# Fitting a nanobody to a helical site on an Asp23/Gls24 protein

A surface that mixes hydrocarbon with charge poses two problems at once: a binder has to cover the greasy side chains while leaving the charged ones with water or a suitable partner. The site on this Streptomyces Asp23/Gls24 family envelope stress response protein is such a surface, with valine, isoleucine and leucine lying among arginine, lysine and glutamate, mostly on helices.

Target sequence: MSTDVTERPPVRERGATTVADRVVAKISAQAAKEALGGVPEGGHRPHASVVVHRDAARISVSLELDYPTDVGRRCGAVRARVRGRVEELVGMEVHEVAVHVERLHSPRTAPAARKGRLA

Starting nanobody: QVQLQESGGGLVQAGGSLRLSCAASGYTISDYINGWYRQAPGKEREFVAAIADDGSTLYADSVKGRFTISRDNAKNTVYLQMNSLKPEDTAVYYCAAIDLRRNLPTYWGQGTQVTVSS

Structure prediction before any mutation:
Amino acid sequence: MSTDVTERPPVRERGATTVADRVVAKISAQAAKEALGGVPEGGHRPHASVVVHRDAARISVSLELDYPTDVGRRCGAVRARVRGRVEELVGMEVHEVAVHVERLHSPRTAPAARKGRLA
Amino acid sequence: QVQLQESGGGLVQAGGSLRLSCAASGYTISDYINGWYRQAPGKEREFVAAIADDGSTLYADSVKGRFTISRDNAKNTVYLQMNSLKPEDTAVYYCAAIDLRRNLPTYWGQGTQVTVSS
Repeated sequence: MSTDVTERPPVRERGATTVADRVVAKISAQAAKEALGGVPEGGHRPHASVVVHRDAARISVSLELDYPTDVGRRCGAVRARVRGRVEELVGMEVHEVAVHVERLHSPRTAPAARKGRLA
Repeated sequence: QVQLQESGGGLVQAGGSLRLSCAASGYTISDYINGWYRQAPGKEREFVAAIADDGSTLYADSVKGRFTISRDNAKNTVYLQMNSLKPEDTAVYYCAAIDLRRNLPTYWGQGTQVTVSS
């Protein structure tokens, strides 16, 4: 009989097997939101999954951005903030922060205040 | 105004147990990450344990399996049960509340001394 009937999600089971991963994930998601300055209208808050091994973390952050924007610079800011907060608050070494941009939001009206974020 | 008051520290022999309490007023503990930190003489303050708003916990490797963080929301109190104590656990223990919206420890207690003799 295949274990696929109760199919364990490969990534979810690894990342959800310890409650420690959820504390770090909450810190990471909030730090990502701070680095972005908020959430795009109609979008979702950043989400994080974390694997912890021997007081070191690998963090994956999924997020959405307004467009146009400098995606590389903003993802770099997210990586830096997430690493800094996790290390500061729980003393955990961060081996990797992978940032995944799941969606880019185009404004219906081009707001003048948003011009130049990509530049 | 927020206050955190630690209690339960003291002198204990190696292998013994202590339970620390952190009574909070001015905020609801279940809305924050609540944590314990410690500082030994001449060392930097270090993370010990945390409990998040959803009840998830995190422990430093040095205390895993020996310490348990818990809370009683009706009493607005956070606990740290410390078993199998070692001389290396000697420190001032602080409780803290971490505001997830700002990602900083927002409130700190005054600390309670734990001394583990060999």

Residues are numbered sequentially along each chain, without an antibody numbering scheme. All structures and binding effects described here came from a prediction model, not from laboratory measurement.

At the start, the nanobody's CDR2 aspartates D53 and D54 formed salt bridges with target K26, and D54 also paired with target R22. Binder F47 and L58 covered target V90, while CDR3 reached target Q30, R85 and L89. Each design was built on the best so far, the incumbent, and compared with it.

## I33E, R101I and L104A

Combining I33E in CDR1 with R101I and L104A in CDR3 made binding far less likely, by the model. No reliable complex emerged, so the starting design stayed. Binder I33 had grazed target V23 and I27, R101 had made a backbone hydrogen bond to target Q30, and L104 had rested against target R85. Putting a charge beside hydrocarbon and shortening the leucine could both have hurt, but their effects could not be separated.

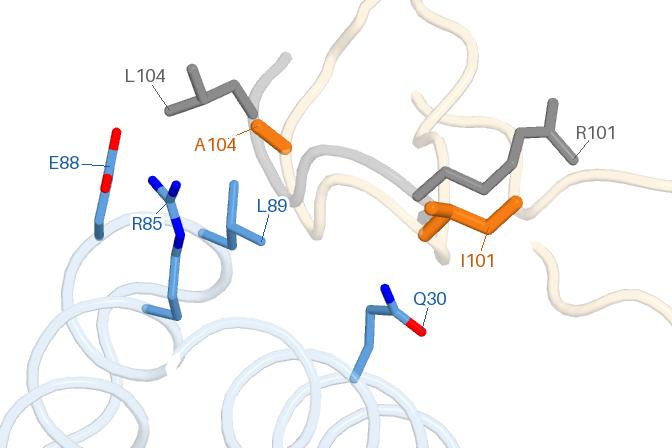
L104A and R101I near target Q30, R85, E88 and L89, with old side chains in gray, new ones in orange and target residues in blue. These views use one predicted model apiece and draw its polar contacts as dashes; the text counts only contacts that most of the models share.

## T57R

With T57R in CDR2, the model judged the nanobody more likely to bind, and this became the incumbent. The threonine had shared a backbone hydrogen bond with target A20, whereas the arginine only brushed target V19, A20 and V23. Binder D61 also stopped leaning on target D55. That may have eased repulsion between two acids, but the contacts offered no clear explanation.

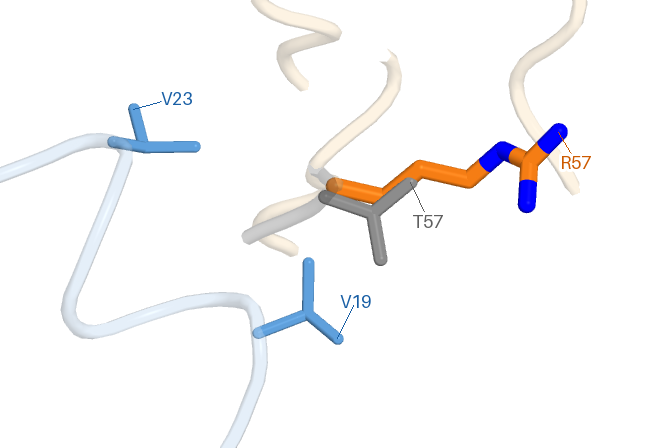
T57R beside target V19 and V23.

## D54W, L58I and L100W

D54W and L58I in CDR2, together with L100W in CDR3, left the nanobody much less likely to bind in the prediction. The model could not place it with confidence, and the design was dropped. Binder D54 had paired with target R22 and K26, L58 had covered target A20, V23, V90 and M92, and L100 had touched target K26. Tryptophan cannot form salt bridges, and two large rings near the same lysine may have crowded it.

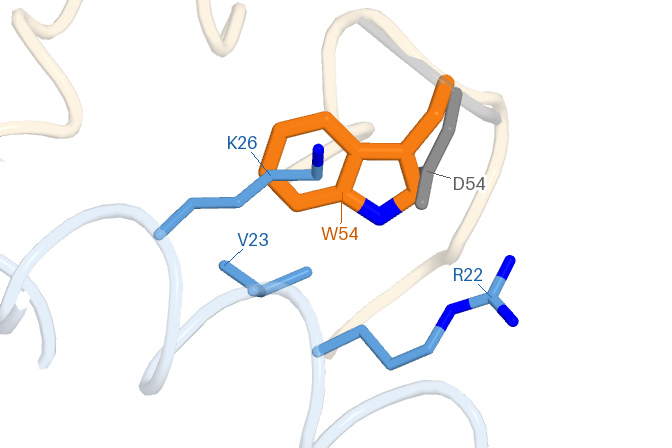
D54W near target R22, V23 and K26, with the variant laid onto the earlier pose.

## R101P, N103G and L104F

Three CDR3 substitutions, R101P, N103G and L104F, raised the predicted likelihood of binding, and all were carried forward. In the incumbent, L104 had contacted target Q30, A31, E34 and R85. The phenylalanine kept these and added I27 and L89, though it lacked the leucine's backbone hydrogen bond to E34. Binder G103 exchanged the asparagine's contact with target E34 for a backbone hydrogen bond to R85, while P101, like the arginine, only skimmed Q30.

Elsewhere, binder L100 gained target I27, D61 engaged target R54 and D55, and R102 lost a backbone hydrogen bond to target Q30. A broad ring suits a patch of aliphatic side chains and the carbon stems of polar ones, but this design alone could not apportion the credit.

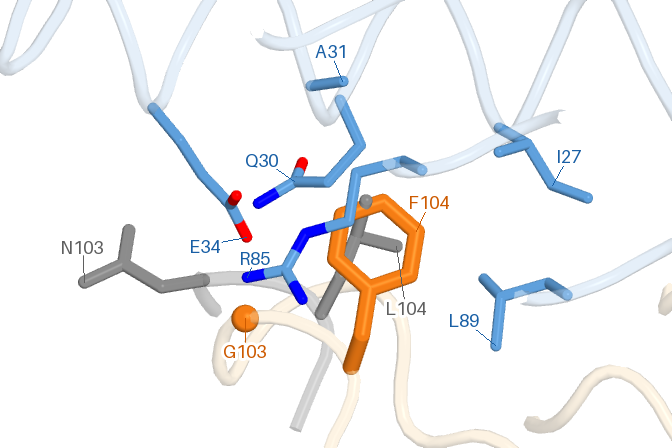
L104F and N103G among target I27, Q30, A31, E34, R85 and L89.

## L58H, L100E and F104M

The model rated a design with L58H in CDR2 and L100E and F104M in CDR3 far less likely to bind. It found no dependable pose, and the incumbent stood. Binder L58 had lain against target V23, V90 and M92, and L100 against target K26, I27 and Q30. Both leucines became polar just as the ring at 104 became a flexible chain, plausibly weakening several nonpolar contacts together.

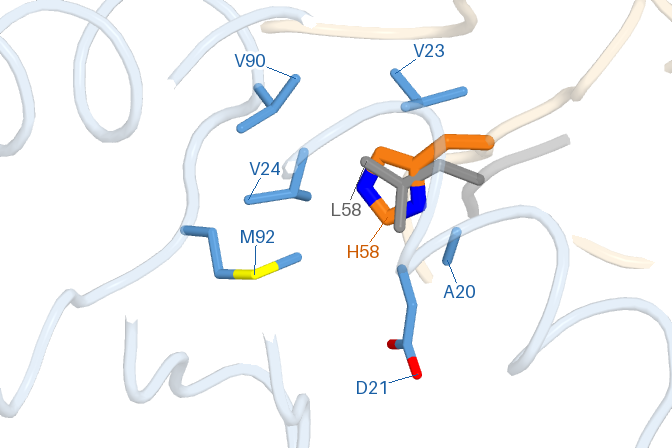
L58H near target V23, V24, V90 and M92.

## R57I

R57I in CDR2 left the nanobody about as likely to bind as before, by the model, so the arginine stayed. Both side chains made only glancing contact with target D21 and V23. The positive charge therefore seemed to contribute little here.

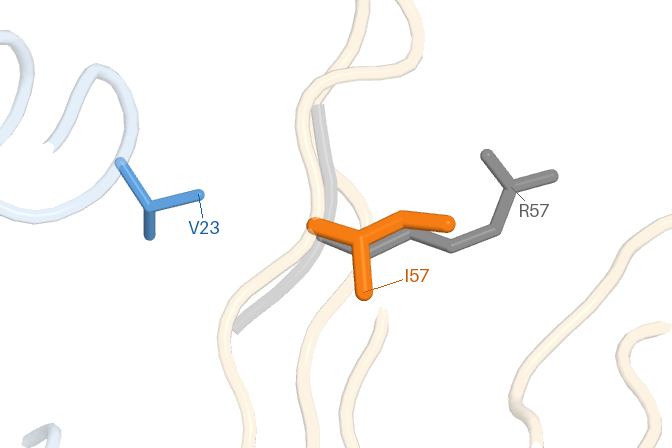
R57I next to target V23.

## F104L

On its own, the CDR3 reversal F104L made predicted binding less likely and was not kept. Leucine still met target Q30 and R85 but gave up I27, A31, E34 and L89, and binder L100 also lost target I27. This isolated the value of phenylalanine in the remodelled loop, where its wider surface apparently spanned a patch that leucine only partly covered.

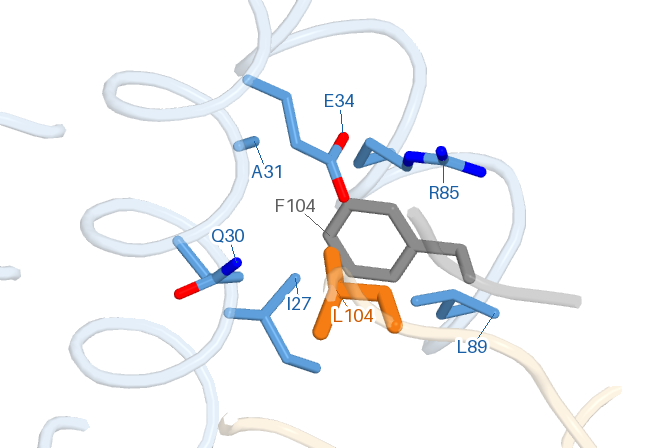
F104L facing target I27, Q30, A31, E34, R85 and L89.

## F104G

After F104G, binding was far less likely in the model's view, and the phenylalanine was retained. Glycine held no lasting contact with the target, and a new contact between binder L58 and target A20 did not compensate. The decline from phenylalanine through leucine to glycine suggested that this position needed nonpolar bulk, though glycine may also have loosened the loop.

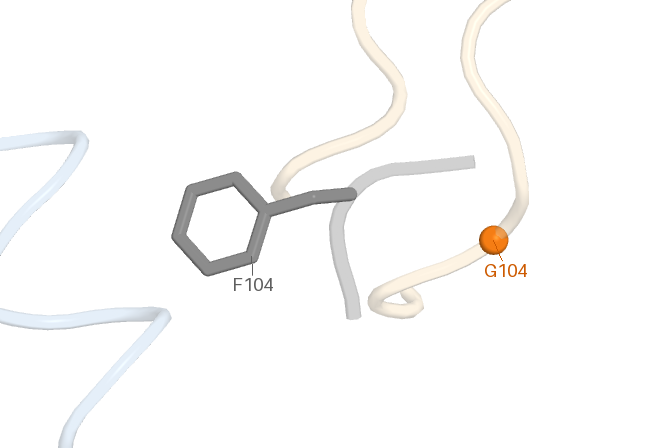
F104G, with the old binder laid onto the new pose and no target residue close enough to draw.

## I98L, P101A and F104L

The CDR3 set I98L, P101A and F104L came out much less likely to bind, by the model, and was discarded. Binder L98 preserved the isoleucine's contact with target L89, and position 101 moved from grazing target Q30 to grazing K33. L104, however, scarcely reached target E34 and R85. Binder D54 lost its salt bridge to target K26, and D61 let go of target R54 and D55. The drop exceeded that of F104L alone, suggesting that one or both companions added to the cost.

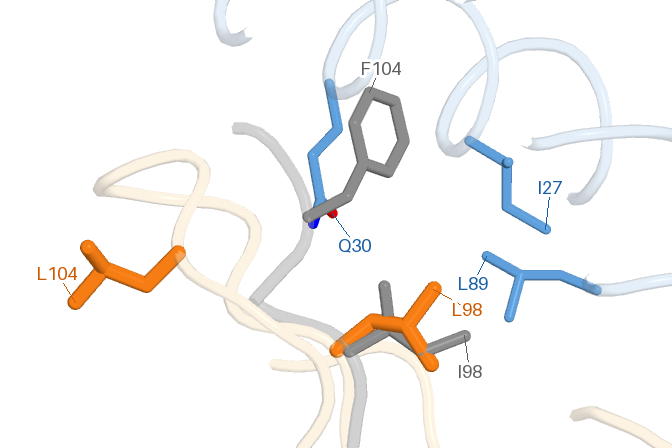
F104L and I98L near target I27, Q30 and L89, with the old binder laid onto the new pose.

## S56T

S56T in CDR2 sharply lowered the modelled likelihood of binding, leaving the incumbent in place. Serine had lightly touched target R22 and V23, while threonine pressed against V19 and V23. The pose shifted: binder F47 gained target L89, but A52 and D54 lost their contacts with target K26, including the D54 salt bridge. One extra methyl group apparently gained local contact at the expense of the loop's fit around the lysine.

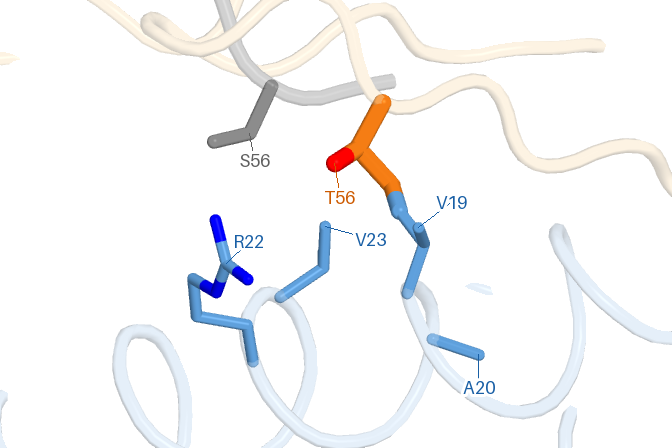
S56T beside target V19, A20, R22 and V23.

## A52E, I98Y and P101Q

A nanobody carrying A52E in CDR2 and I98Y and P101Q in CDR3 was predicted to be far less likely to bind. It had no convincing placement and was set aside. Binder A52 had sat against target K26, I98 against target L89, and P101 at the edge of target Q30. Glutamate might seem a natural partner for the lysine, but it added bulk and a third consecutive acid to CDR2. The larger tyrosine or the loss of proline's rigidity could also have been responsible.

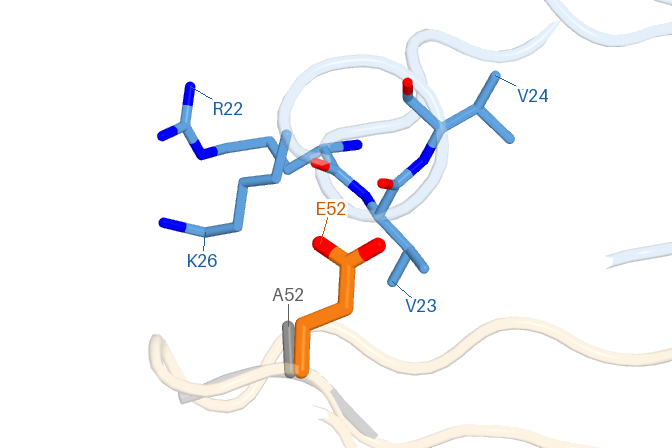
A52E near target R22, V23, V24 and K26, with the variant laid onto the earlier pose.

## T106A

By the model, T106A in CDR3 made binding less likely, so threonine remained. Its faint contact with target L89 disappeared. Binder L100 also lost target I27 and D61 lost its backbone hydrogen bond to target D55, although L58 gained target A20. These scattered changes suggested that the branched side chain helped position the loop.

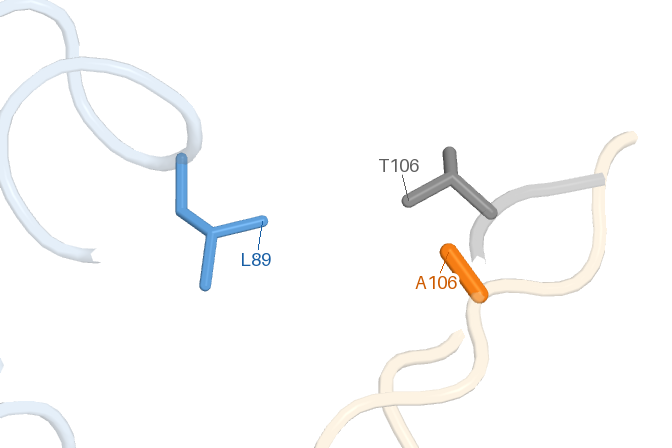
T106A near target L89.

## I29V, R57T and T106V

I29V in CDR1, R57T in CDR2 and T106V in CDR3 together left the predicted chance of binding essentially unchanged, and none was adopted. Position 29 had no sustained target contact in either form, position 57 still skimmed target D21 and V23, and V106 brushed target L89 as threonine had. Valine shares threonine's branched shape, so shape may have mattered more at 106 than the hydroxyl.

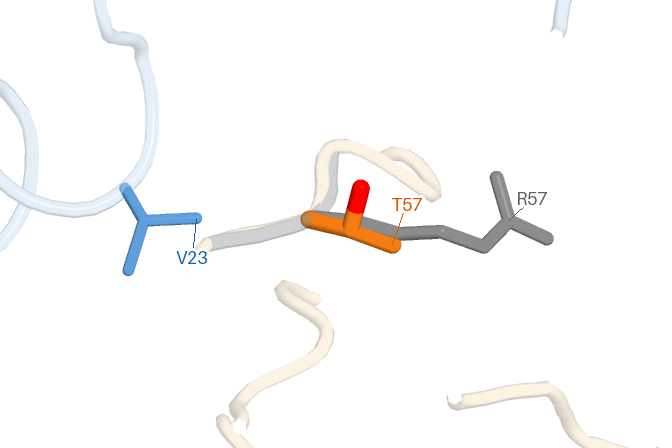
R57T beside target V23, with the old binder laid onto the new pose.

## Y59F, L100Y and F104G

Binding became far less likely, by the model, with Y59F in CDR2 and L100Y and F104G in CDR3, and the incumbent held. Binder F59 lost the tyrosine's slight contact with target D55. Y100 kept target K26 but lost I27 and Q30, and G104 made no stable contact. The pose moved, separating binder D61 from target R54 and D55. F104G had been very costly alone, so this said little about the other substitutions beyond their failure to rescue it.

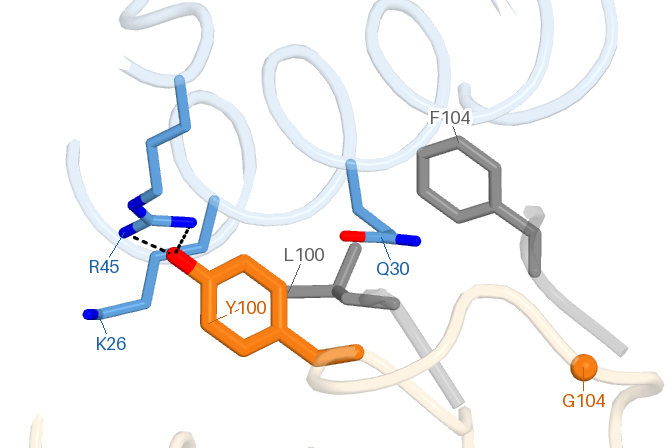
F104G and L100Y with target K26, Q30 and R45, the old binder laid onto the new pose.

## I33L, D54E and F104L

The model found a design with I33L in CDR1, D54E in CDR2 and F104L in CDR3 less likely to bind, and it was not kept. Binder L33 added target V23 to the existing I27 contact. E54 still touched target K26 but formed neither of the aspartate's salt bridges, perhaps because its longer chain misplaced the charge. L104 missed target I27 and L89, and binder D61 lost target R54 and D55. Since F104L alone caused a similar decline, the cost of D54E remained uncertain.

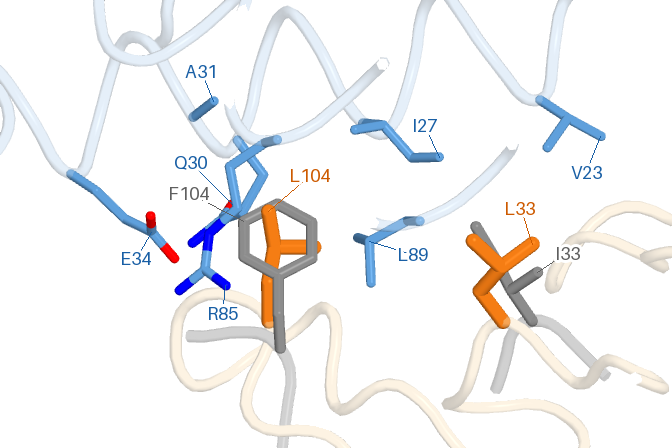
F104L and I33L near target V23, I27, Q30, A31, E34, R85 and L89.

## Y32F, R57T and P105K

Y32F in CDR1, R57T in CDR2 and P105K in CDR3 made the nanobody more likely to bind, by the model, and it became the incumbent. Neither 32 nor 105 touched the target consistently before or after, and T57 grazed target D21 and V23 as arginine had. Binder L100 even lost target I27 and its backbone hydrogen bond to Q30. The contacts did not explain the gain, which may have come from loop conformation.

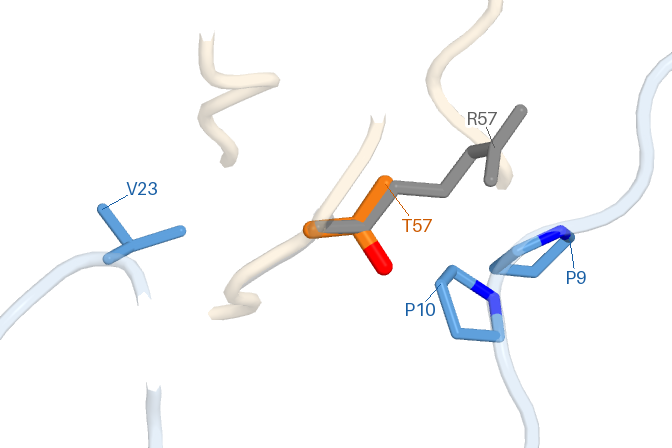
R57T with target P9, P10 and V23, the old binder laid onto the new pose.

## What this target wants from a binder

That last design was the best overall, with a confidently modelled interface and a far higher predicted likelihood of binding than the start. It carried Y32F, R101P, N103G, L104F and P105K, with position 57 back at threonine.

Final nanobody: QVQLQESGGGLVQAGGSLRLSCAASGYTISDFINGWYRQAPGKEREFVAAIADDGSTLYADSVKGRFTISRDNAKNTVYLQMNSLKPEDTAVYYCAAIDLPRGFKTYWGQGTQVTVSS

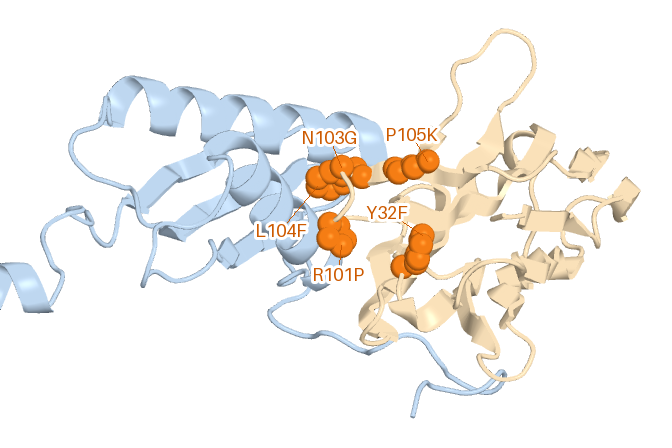
The final complex, with the target in pale blue, the binder in pale orange and side chains that differ from the start as orange spheres.

The predictions most clearly favored a broad nonpolar side chain at binder position 104, where phenylalanine spanned target I27, Q30, A31, E34, R85 and L89. They also favored serine over threonine at 56, beside target R22, and apparently a branched residue at 106.

The preferred model kept binder A52 and D53 at target K26, with D54 pairing with both R22 and K26. Binder L58 covered target V23, V90 and M92, and L100 lay along target K26 and Q30. From the framework, Y37 hydrogen-bonded to the target L89 backbone, F47 covered target V90, and D61 met target R54 and D55. These residues were never varied singly, so the case for short acids at the basic patch and leucines at 58 and 100 was less direct.

The predictions argued against shrinking position 104 or enlarging 56 and, more tentatively, against adding bulk around target K26 or putting polar groups on the nonpolar contacts.